A binder for this site has to satisfy two kinds of chemistry at once. Methionine, isoleucine and alanine side chains offer a greasy surface, but right beside them lie a histidine and charged residues that need polar partners once they are shielded from water. The site belongs to an HPr family phosphocarrier protein from Ruminococcus sp., and the binder is a nanobody of 118 residues. Every structure and outcome described here is a prediction, and none rests on a binding measurement.

The target sequence is: MVSKKVTLVNAQGFHMRPADDFVNAVKKFPCKVTMMHNGKSVNLMNKMFIIASAIKCGQEVEIICDGPEEEAALAELTGMIENGFGE

The starting nanobody is: QVQLVESGGGLVQAGGSLRLSCAASRSNIRILEWGWYRQAPGKQRELVADITEEEGTSYADSVKGRFTIARDNAKNTAYLQMNSLKPEDTAVYYCNAFIKLGSLQELWGQGTQVTVSS

Modelled complex:
């Protein structure tokens, strides 16, 4: 199990496009992926739950990956957030 | 019982323009975000544009500079202005919205066909 805390840097935060990209990226990996925000887990099965969490620019999340390819998953998923989802 | 109704699709020549509209069936609801997706035959659905409640916009790289998303909150309507259309833009275009009506709900339109001929 590996984890990393990262801060959102894109101006609109976890809006529809980042949320959609993130959910699709999670689906590529066989490991369990958990995102924590303000002490609560965010459901990553549907972008709706990410959007409902209203995670803004400057706010921190923790990405937790547990299982096969956990290190590759953590690197890709946290990299997406650190790069501001290309925005 | 809120529905999204798309309009404005059709057949257009390359280099042409179309404006898609998506209207919510009720006027007195809060819409958090609007999105436009497209799906070409045999391809996965892709997000082409979205607009937040604060009117922040985002676009797929393939449409940047050509497409513009907008929202009219008074009419609970979103628009997609599509300029400089290419044959590669041919797809069914779907509007998507997240609303708060007591609970959070995700809504999808039934889609509108856009066909760009060369």
């Amino acid at each position: 199990m590996v984890s990393k805390k990262v801060t959102l840097v894109n101006a609109q935060g976890f809006h529809m496009r980042p949320a959609d990209d993130f959910v699709n990226a999670v689906k590529k990996f066989p490991c369990k992926v958990t995102m924590m925000h303000n002490g609560k887990s965010v459901n990553l099965m549907n972008k709706m739950f990410i959007i409902a969490s209203a995670i803004k620019c400057g706010q921190e999340v923790e990405i937790i990956c547990d299982g096969p390819e956990e290190e590759a998953a953590l690197a890709e998923l946290t990299g997406m957030i650190e790069n501001g989802f290309g925005e | 019982q809120v529905q999204l109704v798309e309009s404005g699709g059709g057949l257009v020549q390359a280099g042409g323009s179309l404006r898609l509209s998506c209207a919510a069936s009720r006027s007195n609801i809060r819409i958090l975000e609007w999105g436009w997706y497209r799906q070409a035959p045999g391809k996965q659905r892709e997000l082409v544009a979205d607009i937040t409640e604060e009117e922040g916009t985002s676009y797929a790289d393939s449409v940047k500079g050509r497409f513009t998303i907008a929202r009219d909150n008074a009419k609970n309507t979103a628009y997609l202005q599509m300029n400089s259309l290419k044959p590669e833009d041919t797809a069914v275009y779907y509007c998507n919205a997240f609303i708060k009506l007591g609970s959070l709900q995700e809504l999808w339109g039934q889609g509108t066909q856009v066909t760009v001929s060369s």

Numbering runs sequentially along each chain, with no antibody scheme. On the target, Met16, Arg17, Asp20, Lys47, Met48, Ile51 and Ala52 lie in helices, while Gln12, His15, Asn46 and Glu87 lie in loops. The nanobody meets the site with its three variable loops, CDR1 to CDR3, and with framework residues Tyr37 and Leu47. Every edit is to the nanobody, and each trial is compared with the parent sequence, the best design up to that point.

Trial 1 makes S58L in CDR2, where the serine only grazes the target's His15, Arg17 and Glu87. The result is a large predicted loss. The complex cannot be modelled reliably, so there are no new contacts to inspect. Leucine may be too bulky and greasy for these polar surroundings.

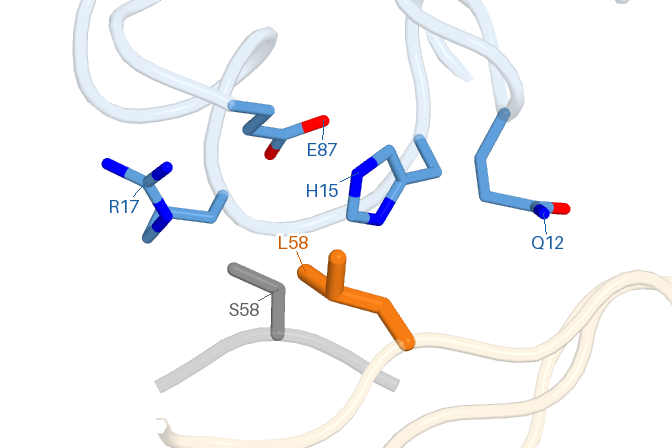
S58L is shown near the target's Gln12, His15, Arg17 and Glu87, with the old side chain gray, the new one orange and target residues blue. Here and below, any dashes link polar atoms that lie close in one sampled model; the text goes by what most predictions agree on, which may be fewer bonds.

Trial 2 combines E33D and W34K in CDR1 with D50N in CDR2. Glu33 lies against the target's His15, Met16 and Ile51 and hydrogen-bonds to the Met16 backbone. Trp34 skims Met16, while Asp50 rests on it and hydrogen-bonds to His15. The predicted effect is strongly negative, and the binding arrangement becomes uncertain. A shorter acid, a lost charge or the removal of a probable core tryptophan could each be responsible.

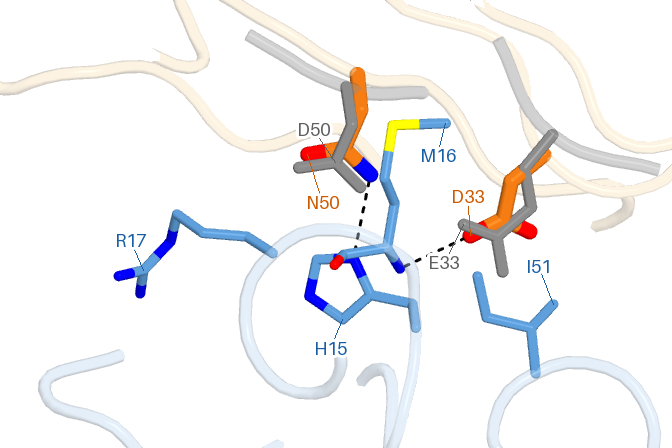
E33D and D50N are drawn with the target's His15, Met16, Arg17 and Ile51.

Trial 3 brings together T52S and Y59E in CDR2 and N96W in CDR3. Thr52 sits against the target's His15, Tyr59 brushes Arg17, and Asn96 has only slight contact with Met16 and Lys47. A large predicted loss follows, with no dependable placement of the nanobody. Tryptophan could crowd the interface, but the three edits cannot be separated.

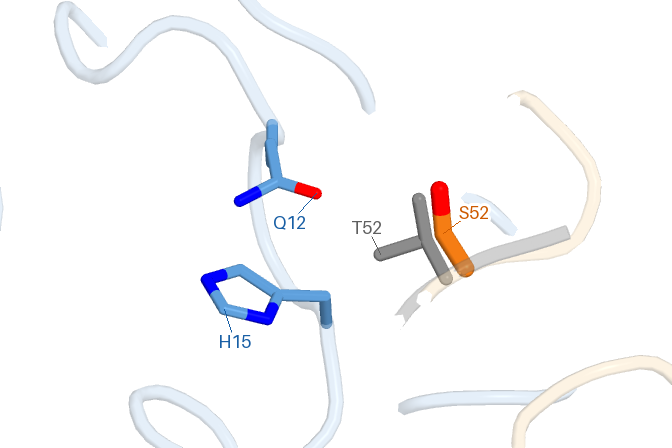
T52S appears beside the target's Gln12 and His15.

Trial 4 tests T52F alone, replacing the threonine that leans on the target's His15. The predicted effect is sharply negative, and the model of the complex is unreliable. Aromatic rings often pair well with histidine, but a rigid ring probably does not fit this particular space.

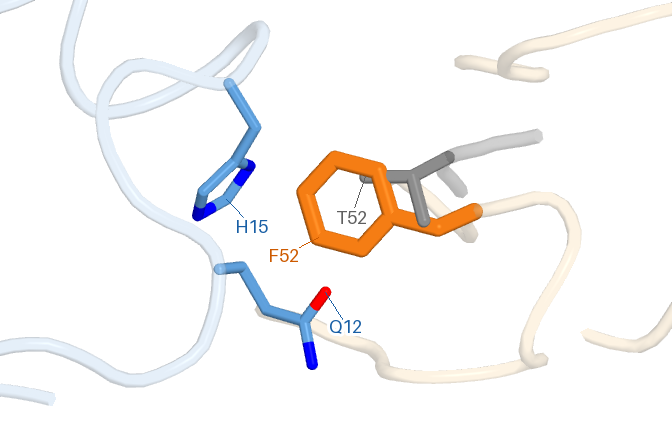
T52F is shown with the target's Gln12 and His15.

Trial 5 is G35N in CDR1, at a glycine that just reaches the target's Met16. This gives a large predicted loss and no well-defined complex. Light contact need not mean spare room: glycine's lack of a side chain may be what lets the methionine settle here.

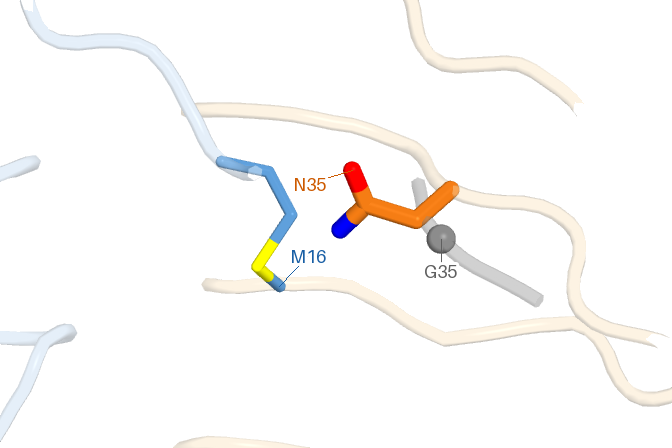
G35N is drawn next to the target's Met16.

Trial 6 makes L104F in CDR3, where leucine contacts the target's Met48 and Ala52. The outcome is a predicted gain, and this variant becomes the parent sequence. Phe104 rests on Ala52, and other contacts shift. The nanobody's Asp50 forms a salt bridge with the target's Arg17, its Val48 backbone hydrogen-bonds to the same arginine, and its Glu106 meets the target's Met48. Meanwhile Glu33 leaves the target's Ile51, and Tyr37 leaves Met16. The broader ring may seat the nanobody a little differently, improving polar contacts some distance away.

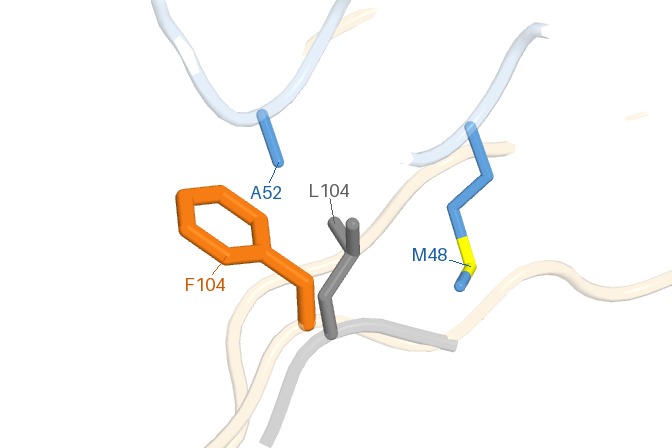
L104F is shown against the target's Met48 and Ala52.

Trial 7, G35R, returns to the glycine at the edge of the target's Met16. The predicted loss is large, and no trustworthy arrangement emerges. Asparagine and arginine both fare badly, which suggests a shortage of space, although the cost of burying a polar group would also explain both.

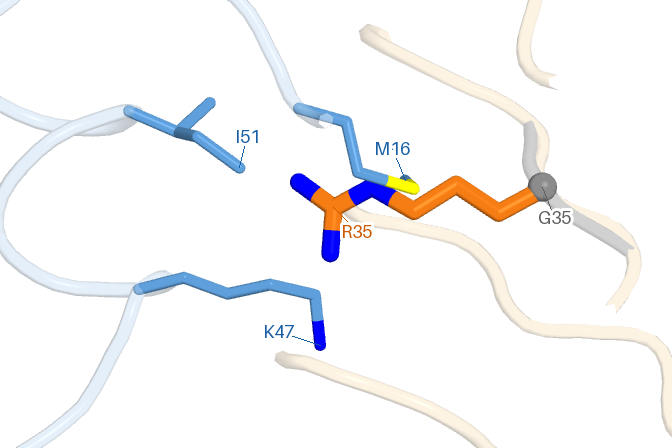
G35R, laid onto the parent's pose, is drawn with the target's Met16, Lys47 and Ile51.

Trial 8 combines E33Y, G35Y and S58W. In the parent sequence, Glu33 touches the target's His15 and Met16 and bonds to the Met16 backbone, Gly35 grazes Met16, and Ser58 now hydrogen-bonds to Arg17. The predicted effect is heavily negative, leaving the contacts unknown. Crowding by three large rings is plausible, though none can be blamed individually.

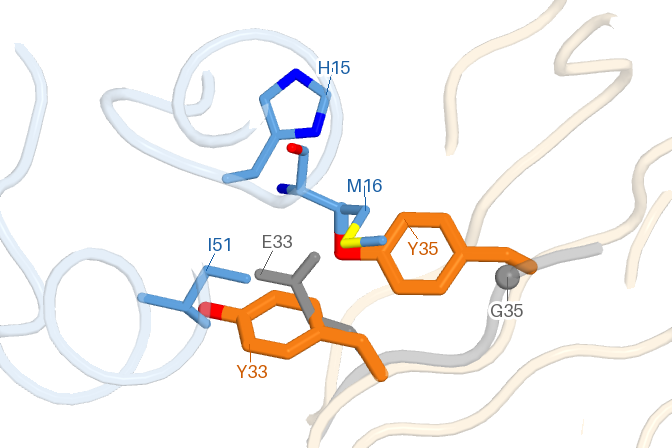
E33Y and G35Y appear with the target's His15, Met16 and Ile51.

Trial 9 pairs T52L with two CDR3 edits, I99T and the reversion F104L. Thr52 currently hydrogen-bonds to the target's Gln12 and touches His15, Ile99 has no lasting target contact, and Phe104 lies on Ala52. Together they give a predicted loss. Leu52 touches Gln12 and His15 without the hydrogen bond, Thr99 stays clear of the target, and Leu104 still meets Ala52. The nanobody's Leu47 also reaches the target's Asp20. Undoing L104F is a likely contributor, given trial 6, and the missing bond may add to the cost.

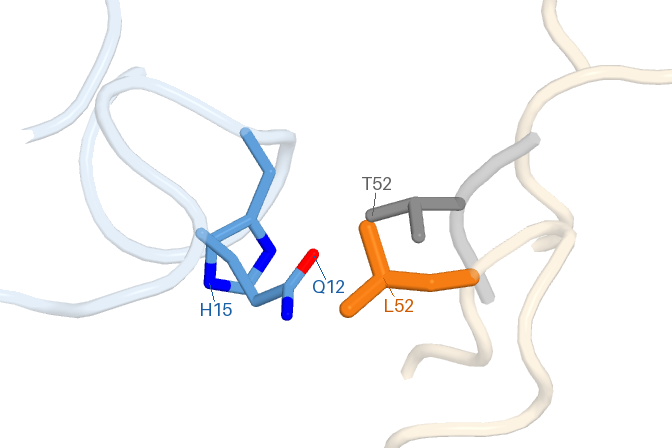
T52L is drawn beside the target's Gln12 and His15.

Trial 10 makes F98W in CDR3, where phenylalanine lies against the target's Met48 and Ile51. There is a large predicted loss, and the nanobody's position becomes doubtful. The patch is hydrophobic, but tryptophan's double ring probably exceeds the room available.

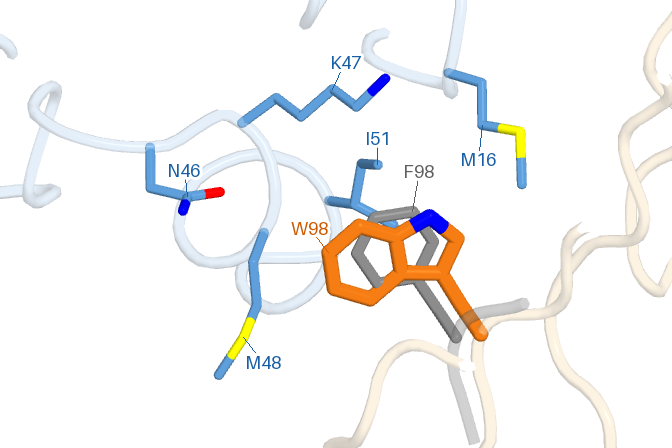
F98W is shown among the target's Met16, Asn46, Lys47, Met48 and Ile51.

Trial 11 introduces E33N, D50R and Y59H. Glu33 holds the target's Met16 backbone and touches His15 and Met16. Asp50 bonds to His15, contacts Met16 and pairs with Arg17, which Tyr59 brushes. The predicted effect is strongly negative, with no credible model of the complex. Facing the target's arginine with another arginine invites repulsion, but the accompanying edits may matter as much.

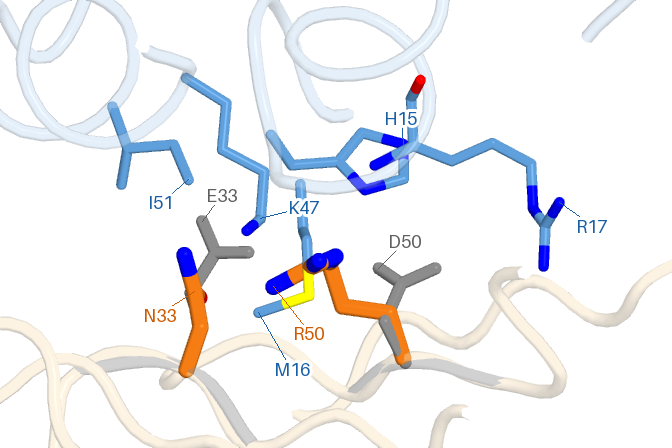
D50R and E33N, laid onto the parent's pose, are drawn with the target's His15, Met16, Arg17, Lys47 and Ile51.

Trial 12 changes only the glutamate that lies along the target's His15 and Met16 and bonds to the latter's backbone, with E33L. A large predicted loss results, and the contacts cannot be established. Leucine might seem a natural neighbour for methionine, but its side chain cannot accept a hydrogen bond.

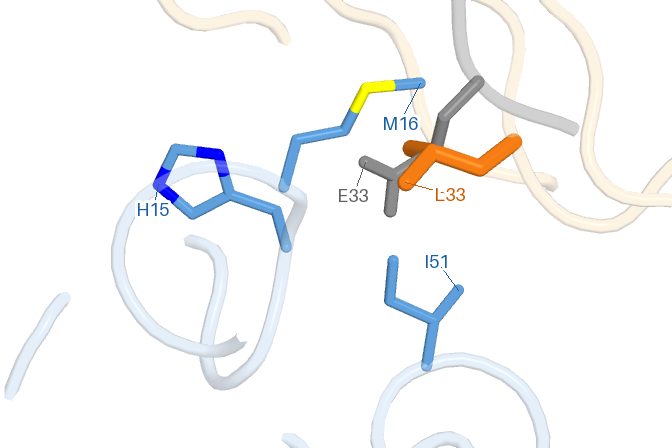
E33L appears with the target's His15, Met16 and Ile51.

Trial 13, E33T, replaces the same glutamate, with the same contacts to the target's His15 and Met16 at stake. The predicted loss is large, and the complex is again poorly defined. Threonine can hydrogen-bond, but it is short and uncharged. The position seems to need both glutamate's reach and its carboxylate, a reading consistent with the grouped aspartate, asparagine and tyrosine edits too.

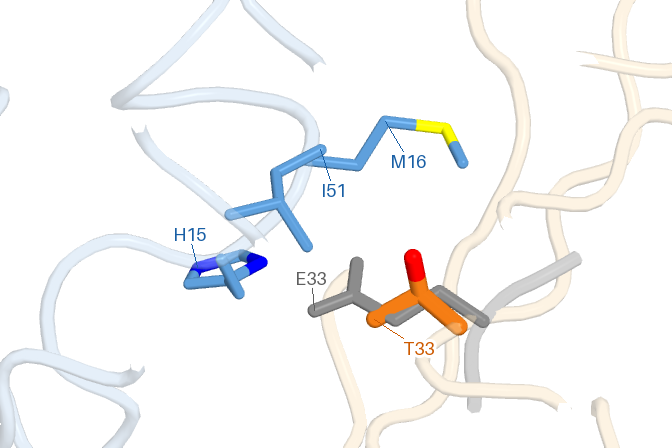
E33T is drawn with the target's His15, Met16 and Ile51.

Trial 14 combines D50T, G56S and F98A. Asp50 engages the target's His15, Met16 and Arg17, Gly56 in CDR2 just skims Gln12, and Phe98 covers Met48 and Ile51. The predicted effect is about neutral, and the parent sequence is kept. Thr50 retains only the Met16 contact, Ser56 rests on Gln12, and Ala98 still touches Met48 and Ile51. Elsewhere, the nanobody's Leu32, Phe104 and Glu106 gain contacts with the target's Ile51, Met48 and Asn46 respectively, while Thr52 loses its bond to Gln12. The gains may offset the losses. In this combination, at least, neither Asp50 nor a ring at position 98 is indispensable.

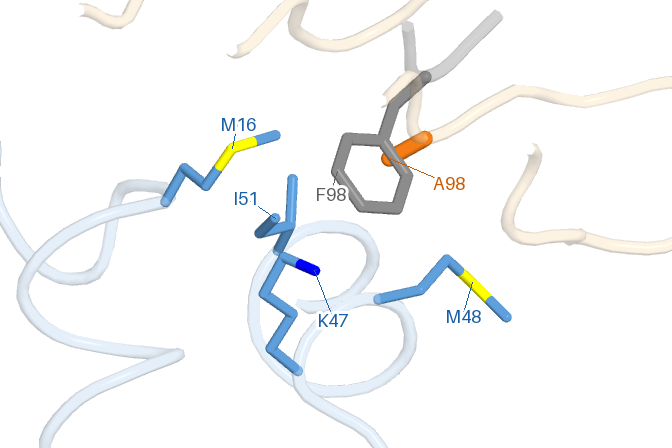
F98A is shown with the target's Met16, Lys47, Met48 and Ile51.

Trial 15 makes G56F, at the glycine that lightly meets the target's Gln12. This yields a large predicted gain, and the variant becomes the parent sequence, carrying L104F with it. Phe56 lies against both Gln12 and His15, and the nanobody's Leu47 reaches the target's Asp20. Thr52 loses its hydrogen bond to Gln12, and Ser58 exchanges its bond to Arg17 for simple contact. The ring probably covers loop surface that glycine left exposed, which appears to outweigh the lost bonds. Compare position 35: similarly faint glycine contacts can conceal very different amounts of room.

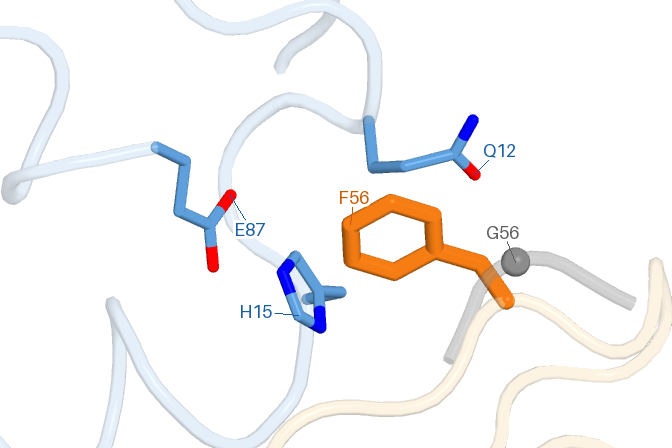
G56F is drawn with the target's Gln12, His15 and Glu87.

Trial 16 makes three CDR2 edits, F56Y, S58N and Y59F. Phe56 covers the target's Gln12 and His15, Ser58 rests against Arg17, and Tyr59 grazes it. Conservative as the edits look, the predicted effect is strongly negative, and no reliable arrangement is found. Position 58 has already proved sensitive, so this does not show that tyrosine is unsuitable at 56.

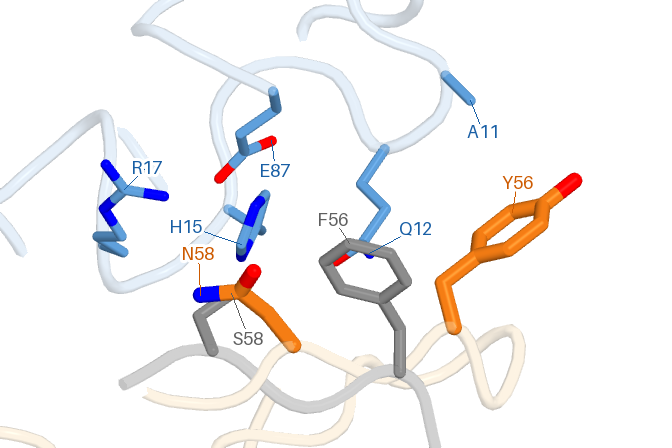
S58N and F56Y appear with the target's Ala11, Gln12, His15, Arg17 and Glu87.

Trial 17 combines T52L, F56N and F104S. Thr52 touches the target's His15, Phe56 touches Gln12 and His15, and Phe104 sits on Ala52. The outcome is a large predicted loss. Leu52 meets Gln12 and His15, Asn56 reaches only Gln12, and Ser104 scarcely contacts Met48 and Ala52. The target's Arg17 regains a hydrogen bond from Ser58 but loses its salt bridge with Asp50 and a bond to the nanobody's Leu47 backbone. Removing both rings likely explains much of the loss, since each helped when added alone.

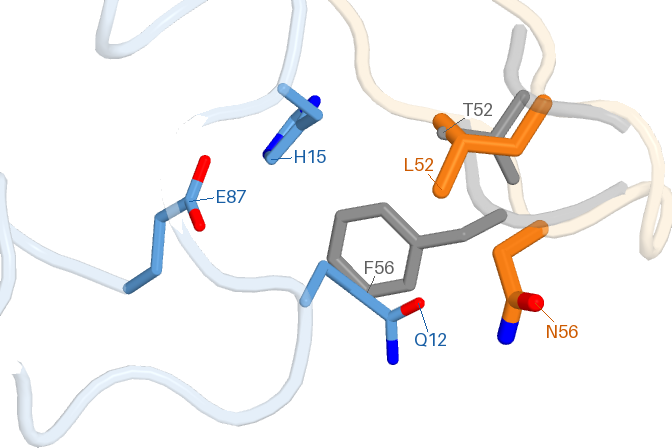
F56N and T52L are shown with the target's Gln12, His15 and Glu87.

Trial 18 is S58D, at the serine resting against the target's Arg17. It produces a large predicted loss, and the complex cannot be placed with any certainty. An acid beside arginine looks attractive, but the target's Glu87 is nearby too. Since leucine also fares badly alone, and tryptophan and asparagine do so in groups, the simplest inference is that this position needs a very small side chain.

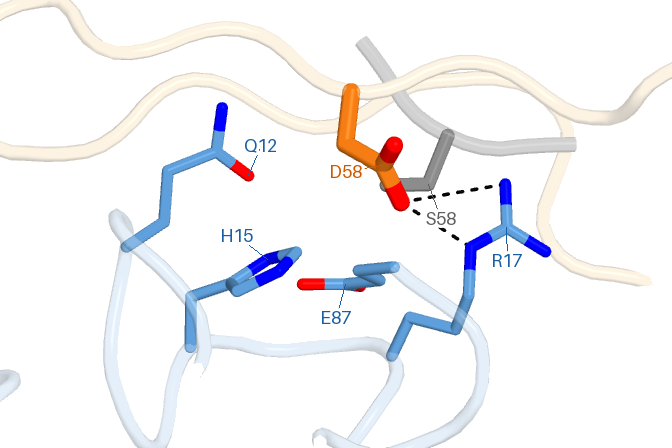
S58D is drawn with the target's Gln12, His15, Arg17 and Glu87.

Trial 19 joins E53I in CDR2 with F98I and K100L in CDR3. Glu53 and Lys100 have no persistent target contact, while Phe98 now touches the target's Met16, Lys47, Met48 and Ile51. The predicted effect is positive, and all three edits are kept. Ile98 contacts just Met48 and Ile51, and neither Ile53 nor Leu100 engages the target steadily. A more compact side chain may fit better at 98, but the contacts do not explain the gain, and no single edit can take the credit.

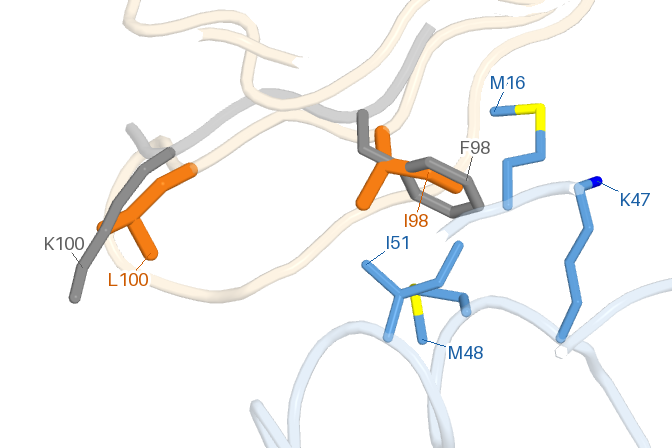
F98I and K100L appear with the target's Met16, Lys47, Met48 and Ile51.

The best design overall comes from trial 19 and carries E53I, G56F, F98I, K100L and L104F. It represents a large predicted gain over the start, and its interface is modelled with confidence.

Its sequence is: QVQLVESGGGLVQAGGSLRLSCAASRSNIRILEWGWYRQAPGKQRELVADITIEEFTSYADSVKGRFTIARDNAKNTAYLQMNSLKPEDTAVYYCNAIILLGSFQELWGQGTQVTVSS

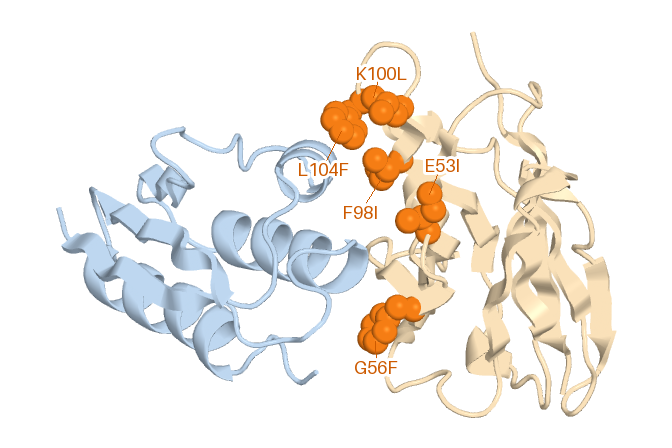
The whole final complex is shown with the target pale blue, the nanobody pale orange and the side chains that differ from the start as orange spheres.

For this target, the predictions favor a closely fitted polar centre flanked by hydrophobic contacts. Around the target's His15, Met16 and Arg17, they favor keeping the nanobody's Glu33 for its backbone hydrogen bond, glycine at 35, threonine at 52 and serine at 58. Asp50 complements His15 and Arg17, although threonine is tolerated there alongside other edits. The nanobody's Leu47 and Val48 backbones also bond to Arg17, and its Tyr37, Asn96 and Glu106 give the target's Lys47 polar partners, though none of these is tested alone.

On the flanks, the clearest predicted gains come from phenylalanine at 56, over the target's Gln12 and His15, and at 104, over its Met48 and Ala52. Position 98 suits a nonpolar side chain no larger than phenylalanine against the target's Met48 and Ile51. The predictions argue against replacing Glu33, adding bulk at 35 or 58, putting a ring at 52 or enlarging 98 to tryptophan.